The target was a glycoside hydrolase family protein from Gammaproteobacteria, possibly a single domain of it: MQITETFKNKIKSNEGSKEYQIHLGYFRNKRYHLYRCSQGFRTIGFGHNAESEIQKDPKAYINGVTEQEAEQLLEMDIQKAVTQANYYFNIKDHNLAIQELVVELIFQLGIGTALKFKRFKAHLDAKRYKEAADELIASNWYKQTPSRVQKHVDVLRSQQ

The starting design was a 63-residue minibinder: MSEKEKIEKILQILHDIIFIIEDIVMYLKKKKGGKNDKELKFAKYILKQLKKIFRELSKIINN

The predicted pose of the binder on its target:
């Protein structure tokens, strides 16, 4: 899967705008600064989970990151999600729309949480896309962010 | 040190305090549905006030 600018911009728009971060005080002096996401993880840039880096170095990101550094973290995180999607979900067996769906799911939830969606994965692996969509509708993820997950439901339901 | 550099250092100190209070709030929530309602409410109030001060001070940097 090639990572397009369109796909990157889609991810960025879902992870909070620079304007929104300015309002909260997390973007200032041309730098993104650490904040806690809704799940309590220290986060920087475009949704980069910084907990492992801070555990190794308590001063990691203490002065924030530049726009270029935030873009580099985003690219690395997307590539990690693509690698995980290939390995755990065999996304090359699916069309591009489904590949992007799986990569986004992993990017936003993390691979550990994504793999807990066992019935979703079983339906996806069998290319039962309508049944996979039903599993997303039934999920807590849908209840928490219905507009975001509905887009994935629509993609799955449009297959076949 | 410039005024903006001083304000940035103050913002970093405030944010460290905010992280500490956020840890306290998360701990109190894990005590089985917030059965320590008074303590949780107080911690949330402090967090809200600190975040308000933080946002107001950050506007000086972005102007």
């Amino acid at each position: 899967m090639q990572i397009t600018e369109t796909f990157k911009n889609k991810i960025k728009s879902n992870e909070g705008s620079k304007e929104y971060q300015i309002h909260l005080g997390y973007f200032r002096n041309k730098r993104y600064h650490l904040y806690r996401c809704s799940q309590g993880f220290r986060t920087i840039g475009f949704g980069h989970n910084a907990e492992s880096e801070i555990q190794k170095d308590p001063k990691a990101y203490i002065n924030g990151v530049t726009e270029q550094e935030a873009e580099q973290l985003l690219e690395m995180d997307i590539q990690k999600a693509v690698t995980q999607a290939n390995y755990y979900f065999n996304i090359k067996d699916h069309n591009l729309a489904i590949q992007e769906l799986v990569v986004e799911l992993i990017f936003q939830l993390g691979i550990g949480t994504a793999l807990k969606f066992k019935r979703f994965k079983a339906h996806l692996d069998a290319k039962r896309y309508k049944e996979a969509a039903d599993e997303l509708i039934a999920s807590n993820w849908y209840k928490q962010t219905p507009s975001r997950v509905q887009k994935h439901v629509d993609v799955l339901r449009s297959q076949q | 040190m410039s005024e903006k550099e001083k304000i940035e250092k103050i913002l970093q100190i405030l944010h460290d305090i905010i992280f500490i209070i956020e840890d306290i709030v998360m701990y109190l929530k894990k005590k089985k549905g917030g059965k320590n309602d008074k303590e949780l409410k107080f911690a949330k109030y402090i967090l809200k006030q600190l975040k308000k001060i933080f946002r107001e001070l950050s506007k000086i940097i972005n102007n």

Two binder helices lay across a site made largely of loops and strands. Target Arg28 met binder Glu8, Leu11, Ile61 and Asn62, while target Arg36 met binder Phe19, Glu22, Asp23 and Met26. Binder His15 and Phe54 rested against target Tyr26. All structures and effects on binding were predicted by computation, not measured.

The first mutant, E22L/D23Q, removed the binder's salt bridges to target Arg36. Following these replacements, the binder was predicted to bind far more weakly than the starting design. It had no reliable placement, suggesting that Arg36 needed at least one acidic partner.

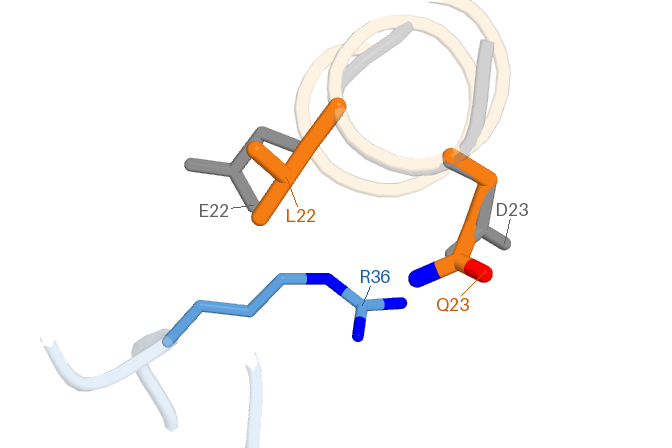
E22L/D23Q overlaid on the earlier pose near target Arg36, with old side chains gray, new ones orange and target residues blue. The close-ups each come from a single predicted structure, whose polar contacts are dashed; the text counts only contacts that most of the models share.

F19I/E22V altered binder Phe19, which lay against target Leu34, Tyr35, Arg36 and Arg42, along with Glu22. Placed in the current lead, still the starting design, the pair shifted predicted binding very unfavorably. No clear pose emerged; β-branched side chains may have suited both the helix and this surface poorly.

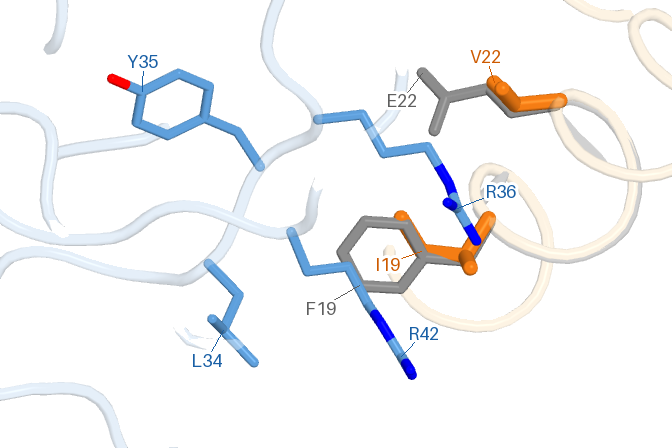
F19I/E22V overlaid on the earlier pose near target Leu34, Tyr35, Arg36 and Arg42.

E8R/F54M/I61F changed binder Glu8 and Ile61, both against target Arg28, and Phe54, against target Gly25 and Tyr26. It appeared to impair modelled binding severely, leaving the pose uncertain. Repulsion between arginines was one possible cause, inseparable here from altered packing.

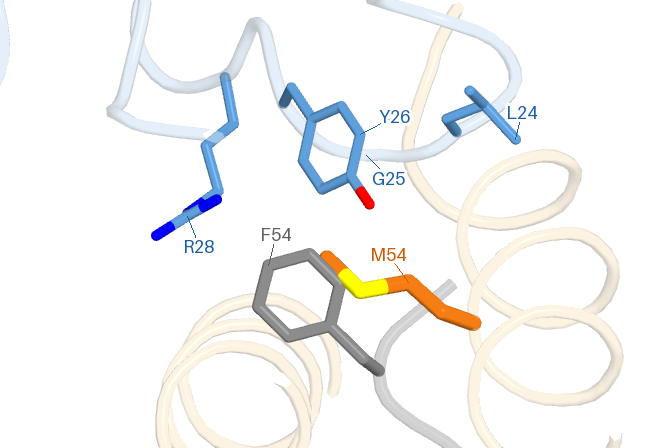
F54M beside target Leu24, Gly25, Tyr26 and Arg28.

H15N/F54L replaced the binder rings touching target Tyr26, of which His15 also hydrogen-bonded to the backbone of target Leu34. The variant showed better predicted binding and became the current lead. Asn15 kept the hydrogen bond and Leu54 kept the Tyr26 contact. Smaller side chains perhaps seated the helices better, though neither replacement was tested alone.

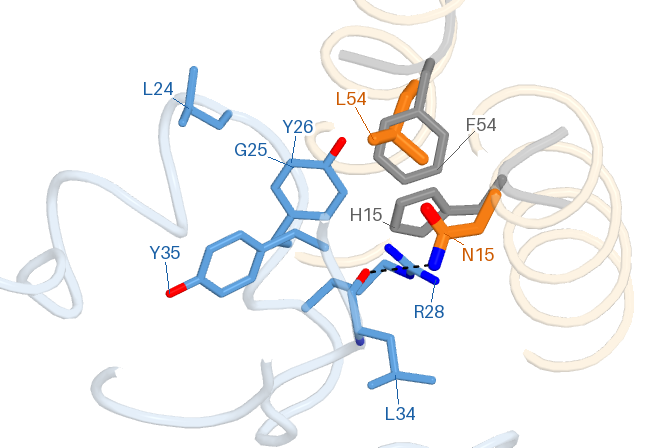
H15N/F54L among target Gly25, Tyr26, Arg28 and Leu34.

L11Q/N15W/I61Y changed that new asparagine, together with binder Leu11 on target Arg28 and binder Ile61 on target Arg28 and Asn29. The resulting binder was expected to bind far more weakly and could not be placed with confidence. Tryptophan may have been too bulky for the close approach to the target backbone.

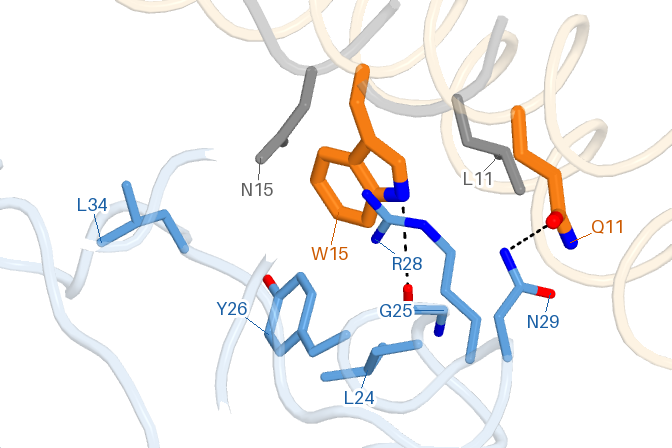
L11Q/N15W near target Tyr26, Arg28, Asn29 and Leu34.

L11K/L54D/R55L altered the binder residues touching target Arg28, Tyr26 and Leu24, respectively. In the current lead, it shifted computed binding sharply for the worse, with no dependable pose. A lysine beside an arginine, or a carboxylate in place of nonpolar packing, could each have been costly.

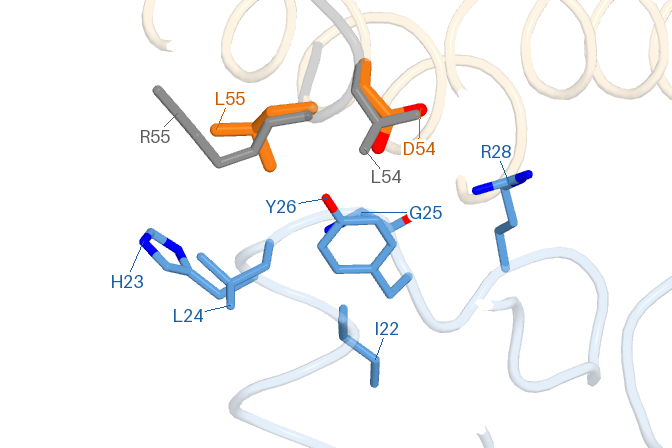
L54D/R55L overlaid on the earlier pose near target Leu24, Gly25 and Tyr26.

D16F/E22Q replaced binder Asp16, which had no steady target contact, and neutralized Glu22, salt-bridged to target Arg36. It appeared to have essentially no effect on predicted binding and was not retained. Gln22 lay against Arg36 and hydrogen-bonded to it, while Phe16 found no regular partner. The charge at position 22 seemed dispensable with Asp23 present.

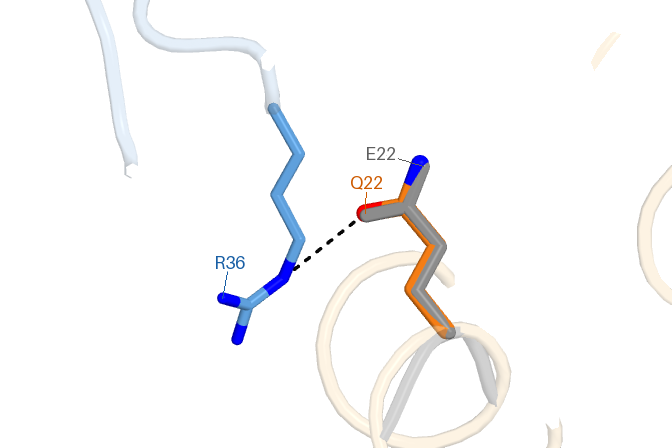
E22Q beside target Arg36.

D23E/R55A lengthened the binder's other acid facing target Arg36 and truncated the arginine resting on target Leu24. The variant showed much poorer predicted binding and no settled pose. Either the salt bridge's geometry or the arginine's long aliphatic stem may have mattered.

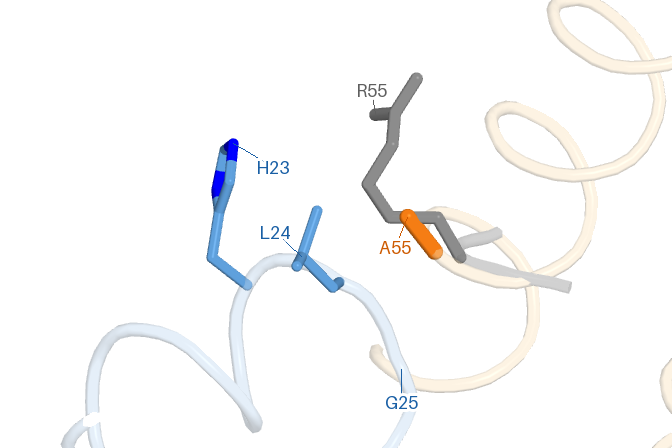
R55A beside target His23, Leu24 and Gly25.

F19R/L54Y/S58Q changed binder Phe19, on the patch around target Tyr35, and enlarged Leu54 and Ser58, which touched target Tyr26 and Gly25, respectively. Afterward the binder was predicted to bind far more weakly, and its position was unresolved. Positive charge near target Arg36 and Arg42, or crowding at the loop, offered plausible explanations.

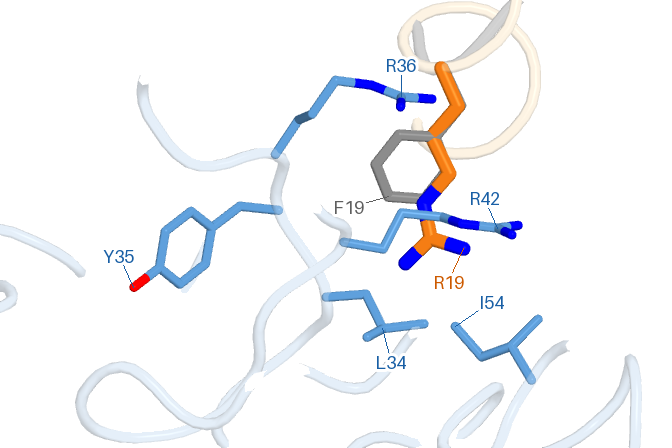
F19R overlaid on the earlier pose near target Leu34, Tyr35, Arg36 and Arg42.

D16F/E22Q/K51A/I61L combined an earlier pair with replacements of binder Lys51, which grazed target Tyr26, and Ile61, on target Arg28 and Asn29. The set shifted predicted binding favorably, and all four were carried forward. Gln22 again hydrogen-bonded to Arg36, Leu61 lay against Arg28, and Phe16 and Ala51 had no steady contacts. Because D16F/E22Q had been neutral, the gain probably involved K51A or I61L, though the contacts did not explain it.

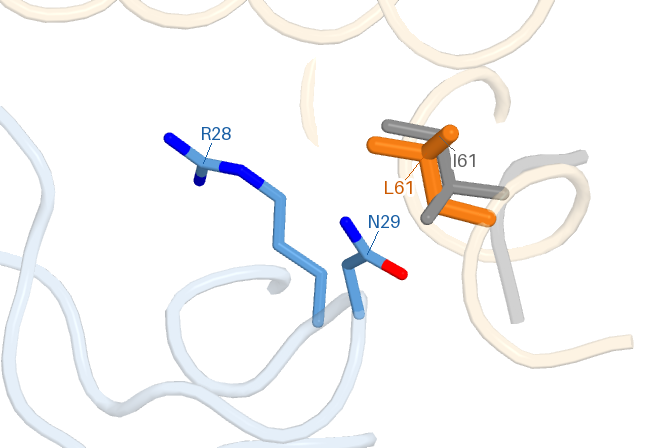
I61L beside target Arg28 and Asn29.

Q12N/F16D/S58A/L61V restored Asp16 and shortened binder Gln12, hydrogen-bonded to target Asn63, as well as Ser58 and Leu61, both on target Arg28. It appeared to impair computed binding greatly. Asn12 added hydrogen bonds to target Arg28 and the Ile62 backbone, but Ala58 touched only target Gly25 and Val61 only target Asn29. The added polar contacts perhaps could not repay the lost packing around Arg28.

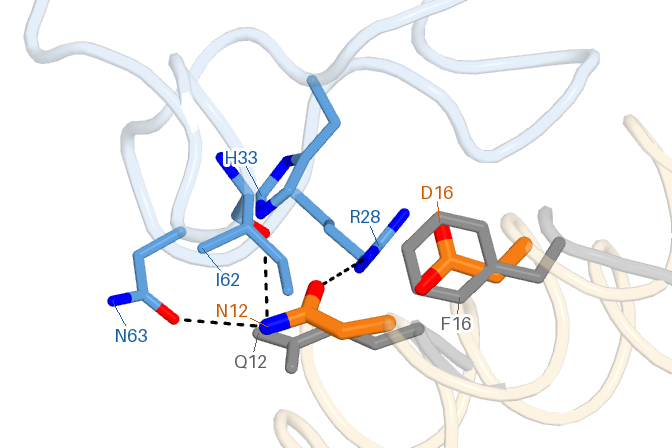
Q12N/F16D near target Arg28, His33, Ile62 and Asn63.

F19W/Q22E/L61Y enlarged binder Phe19, on the target's Tyr35 patch, and Leu61, on target Arg28, while restoring the acid facing target Arg36. The variant showed far poorer modelled binding and no convincing pose. Since Glu22 had been tolerated before, the larger rings were the likelier cause.

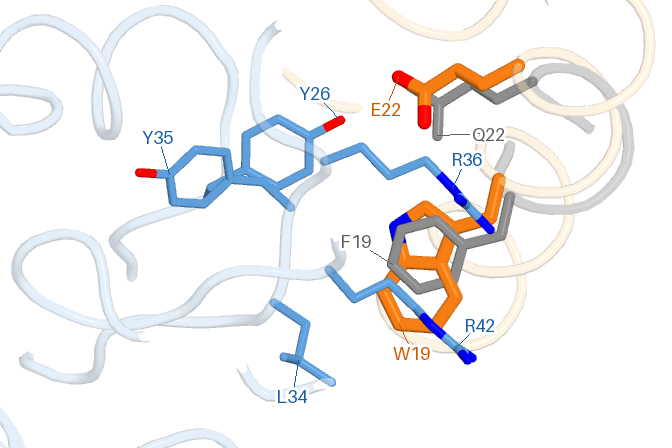
F19W/Q22E near target Leu34, Tyr35, Arg36 and Arg42.

Q12Y/K29E/I46T replaced the binder glutamine bonded to target Asn63 and two residues without steady target contacts. With these changes, the binder was predicted to bind much more weakly. Tyr12 only brushed target Arg28 and Ile62, although binder Ser58 gained a hydrogen bond to the target's Gly25 backbone. Tyrosine may have fitted badly, or the other replacements may have disturbed the binder's fold.

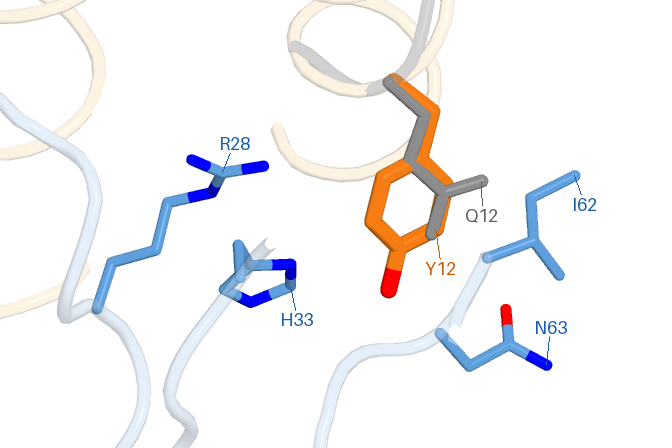
Q12Y near target Arg28, His33, Ile62 and Asn63.

E8Q/M26N/L54V altered binder contacts with target Arg28, Arg36 and Tyr26, respectively. Introduced into the current lead, it moved predicted binding steeply downward and left no trustworthy pose. The shorter Asn26 and Val54 may have failed to reach their partners.

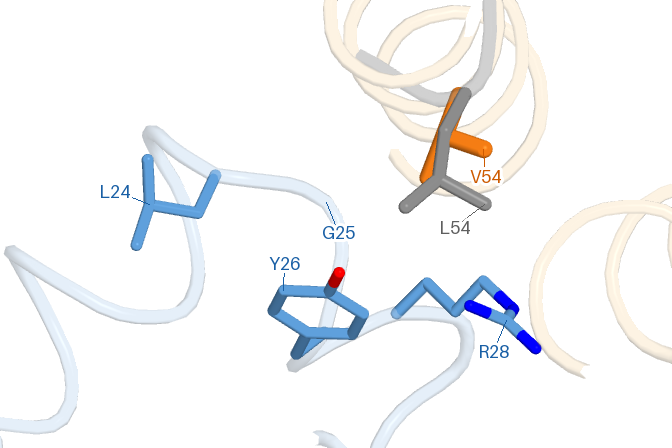
L54V overlaid on the earlier pose near target Leu24, Gly25, Tyr26 and Arg28.

Q12Y/F19L again replaced the partner of target Asn63, and put leucine where binder Phe19 covered the target's Tyr35 patch. It appeared to impair predicted binding severely, with no well-defined complex. Tyr12, now present in two much poorer mutants, was a reasonable suspect, but had not been isolated.

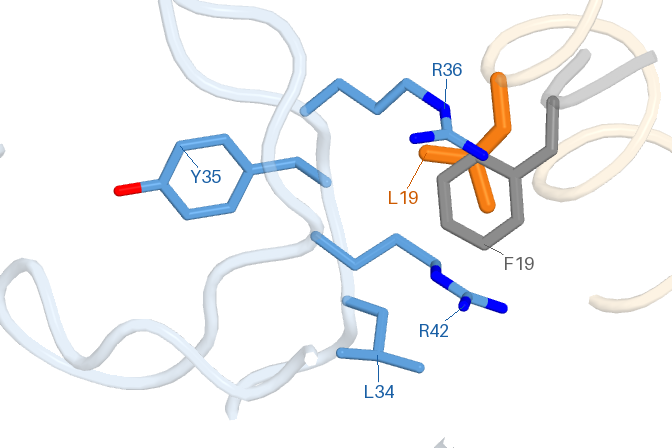
F19L beside target Leu34, Tyr35, Arg36 and Arg42.

Q22Y/N62V replaced two binder amides: Gln22, bonded to target Arg36, and Asn62, bonded to the backbone of target Phe27 and Asn29. The variant showed poorer computed binding. Tyr22 lay on target Arg36 and Gly40, Val62 touched target Ile22, and binder Met26 lost its Arg36 contact. The new packing, even with new backbone bonds elsewhere, apparently did not make up for the amides' hydrogen bonds.

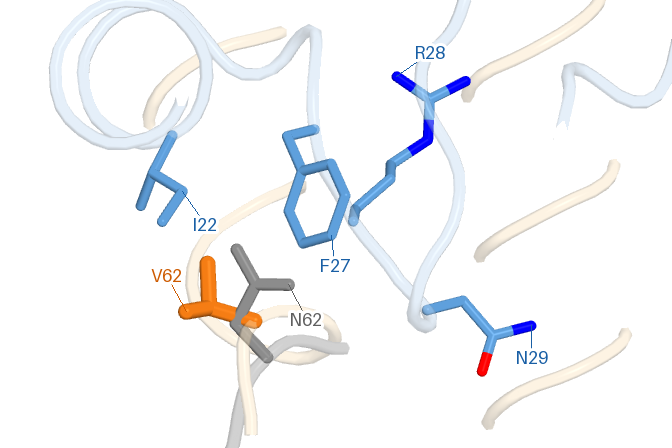
N62V near target Ile22, Phe27, Arg28 and Asn29.

K9T/N15Y/M26H/N62I changed binder Lys9, which grazed target Asn63, Met26, on target Arg36, and the asparagines bonded to the target backbone. Following these replacements, binding was expected to be far weaker, and the pose became uncertain. Losing both compact amides probably contributed.

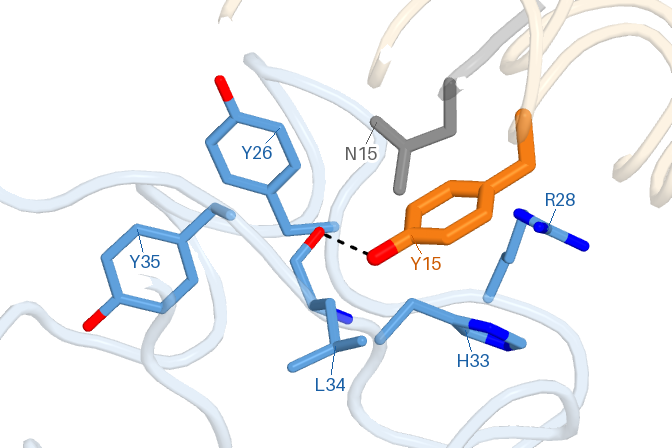
N15Y near target Tyr26, Arg28, His33, Leu34 and Tyr35.

F16L/F19Y changed binder Phe16, still without a steady partner, and added a hydroxyl to the ring on the target's Tyr35 patch. In the current lead, the pair shifted modelled binding very unfavorably and gave no reliable placement. The patch may have lacked room or a hydrogen-bond partner for the hydroxyl.

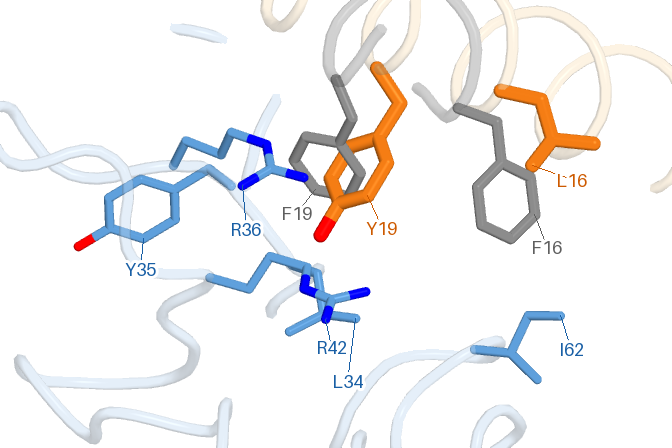
F16L/F19Y near target Leu34, Tyr35, Arg36, Arg42 and Ile62.

E8A/L11A/F19L trimmed binder Glu8 and Leu11 beside target Arg28, removing a salt bridge, and again put leucine on the target's Tyr35 patch. It appeared to improve predicted binding and became the current lead. Ala11 still touched Arg28, which now also packed against and hydrogen-bonded to binder Asn15. Leu19 lay on target Leu34 and Tyr35, its backbone bonded to Arg36, although binder Gln12 and Gln22 lost their bonds to target Asn63 and Arg36. The alanines may have let Arg28 settle closer to the helix. Leucine was evidently acceptable here, strengthening the case against Tyr12 in Q12Y/F19L.

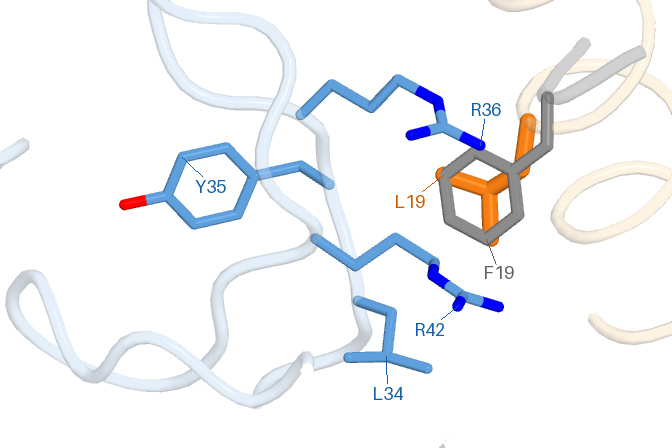
F19L with target Leu34, Tyr35, Arg36 and Arg42.

This was the best design, predicted to bind far better than the start and with a confidently modelled interface. It carried E8A/L11A/H15N/D16F/F19L/E22Q/K51A/F54L/I61L: MSEKEKIAKIAQILNFIILIIQDIVMYLKKKKGGKNDKELKFAKYILKQLAKILRELSKILNN

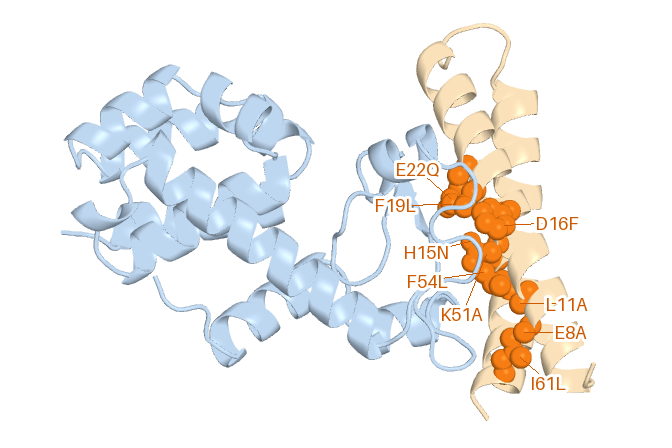
The final complex, with the target pale blue, the binder pale orange and side chains differing from the start as orange spheres.

Overall, the predictions favored compact polar groups facing the target's backbone: binder Asn15 at target Leu34, Ser58 at target Gly25, and Asn62 at target Phe27 and Asn29. Binder Gln12 ended up bonded to target Arg28, His33 and the Ile62 backbone, with binder Phe16 also against Ile62. For packing, they favored leucine at binder positions 19, 54 and 61, against target Leu34 and Tyr35, Tyr26, and Arg28, respectively, alongside small residues at 8 and 11 and Arg55 on target Leu24. Target Arg36 was well served by binder Asp23, Met26 and either glutamine or glutamate at 22.

The predictions disfavored mutants with large aromatics at binder positions 12, 15 or 61, with tyrosine, tryptophan or arginine at 19, with charge at 54, with a nonpolar residue at 62, or with no acid facing target Arg36. Because every mutant combined replacements, these preferences remained inferences about individual positions.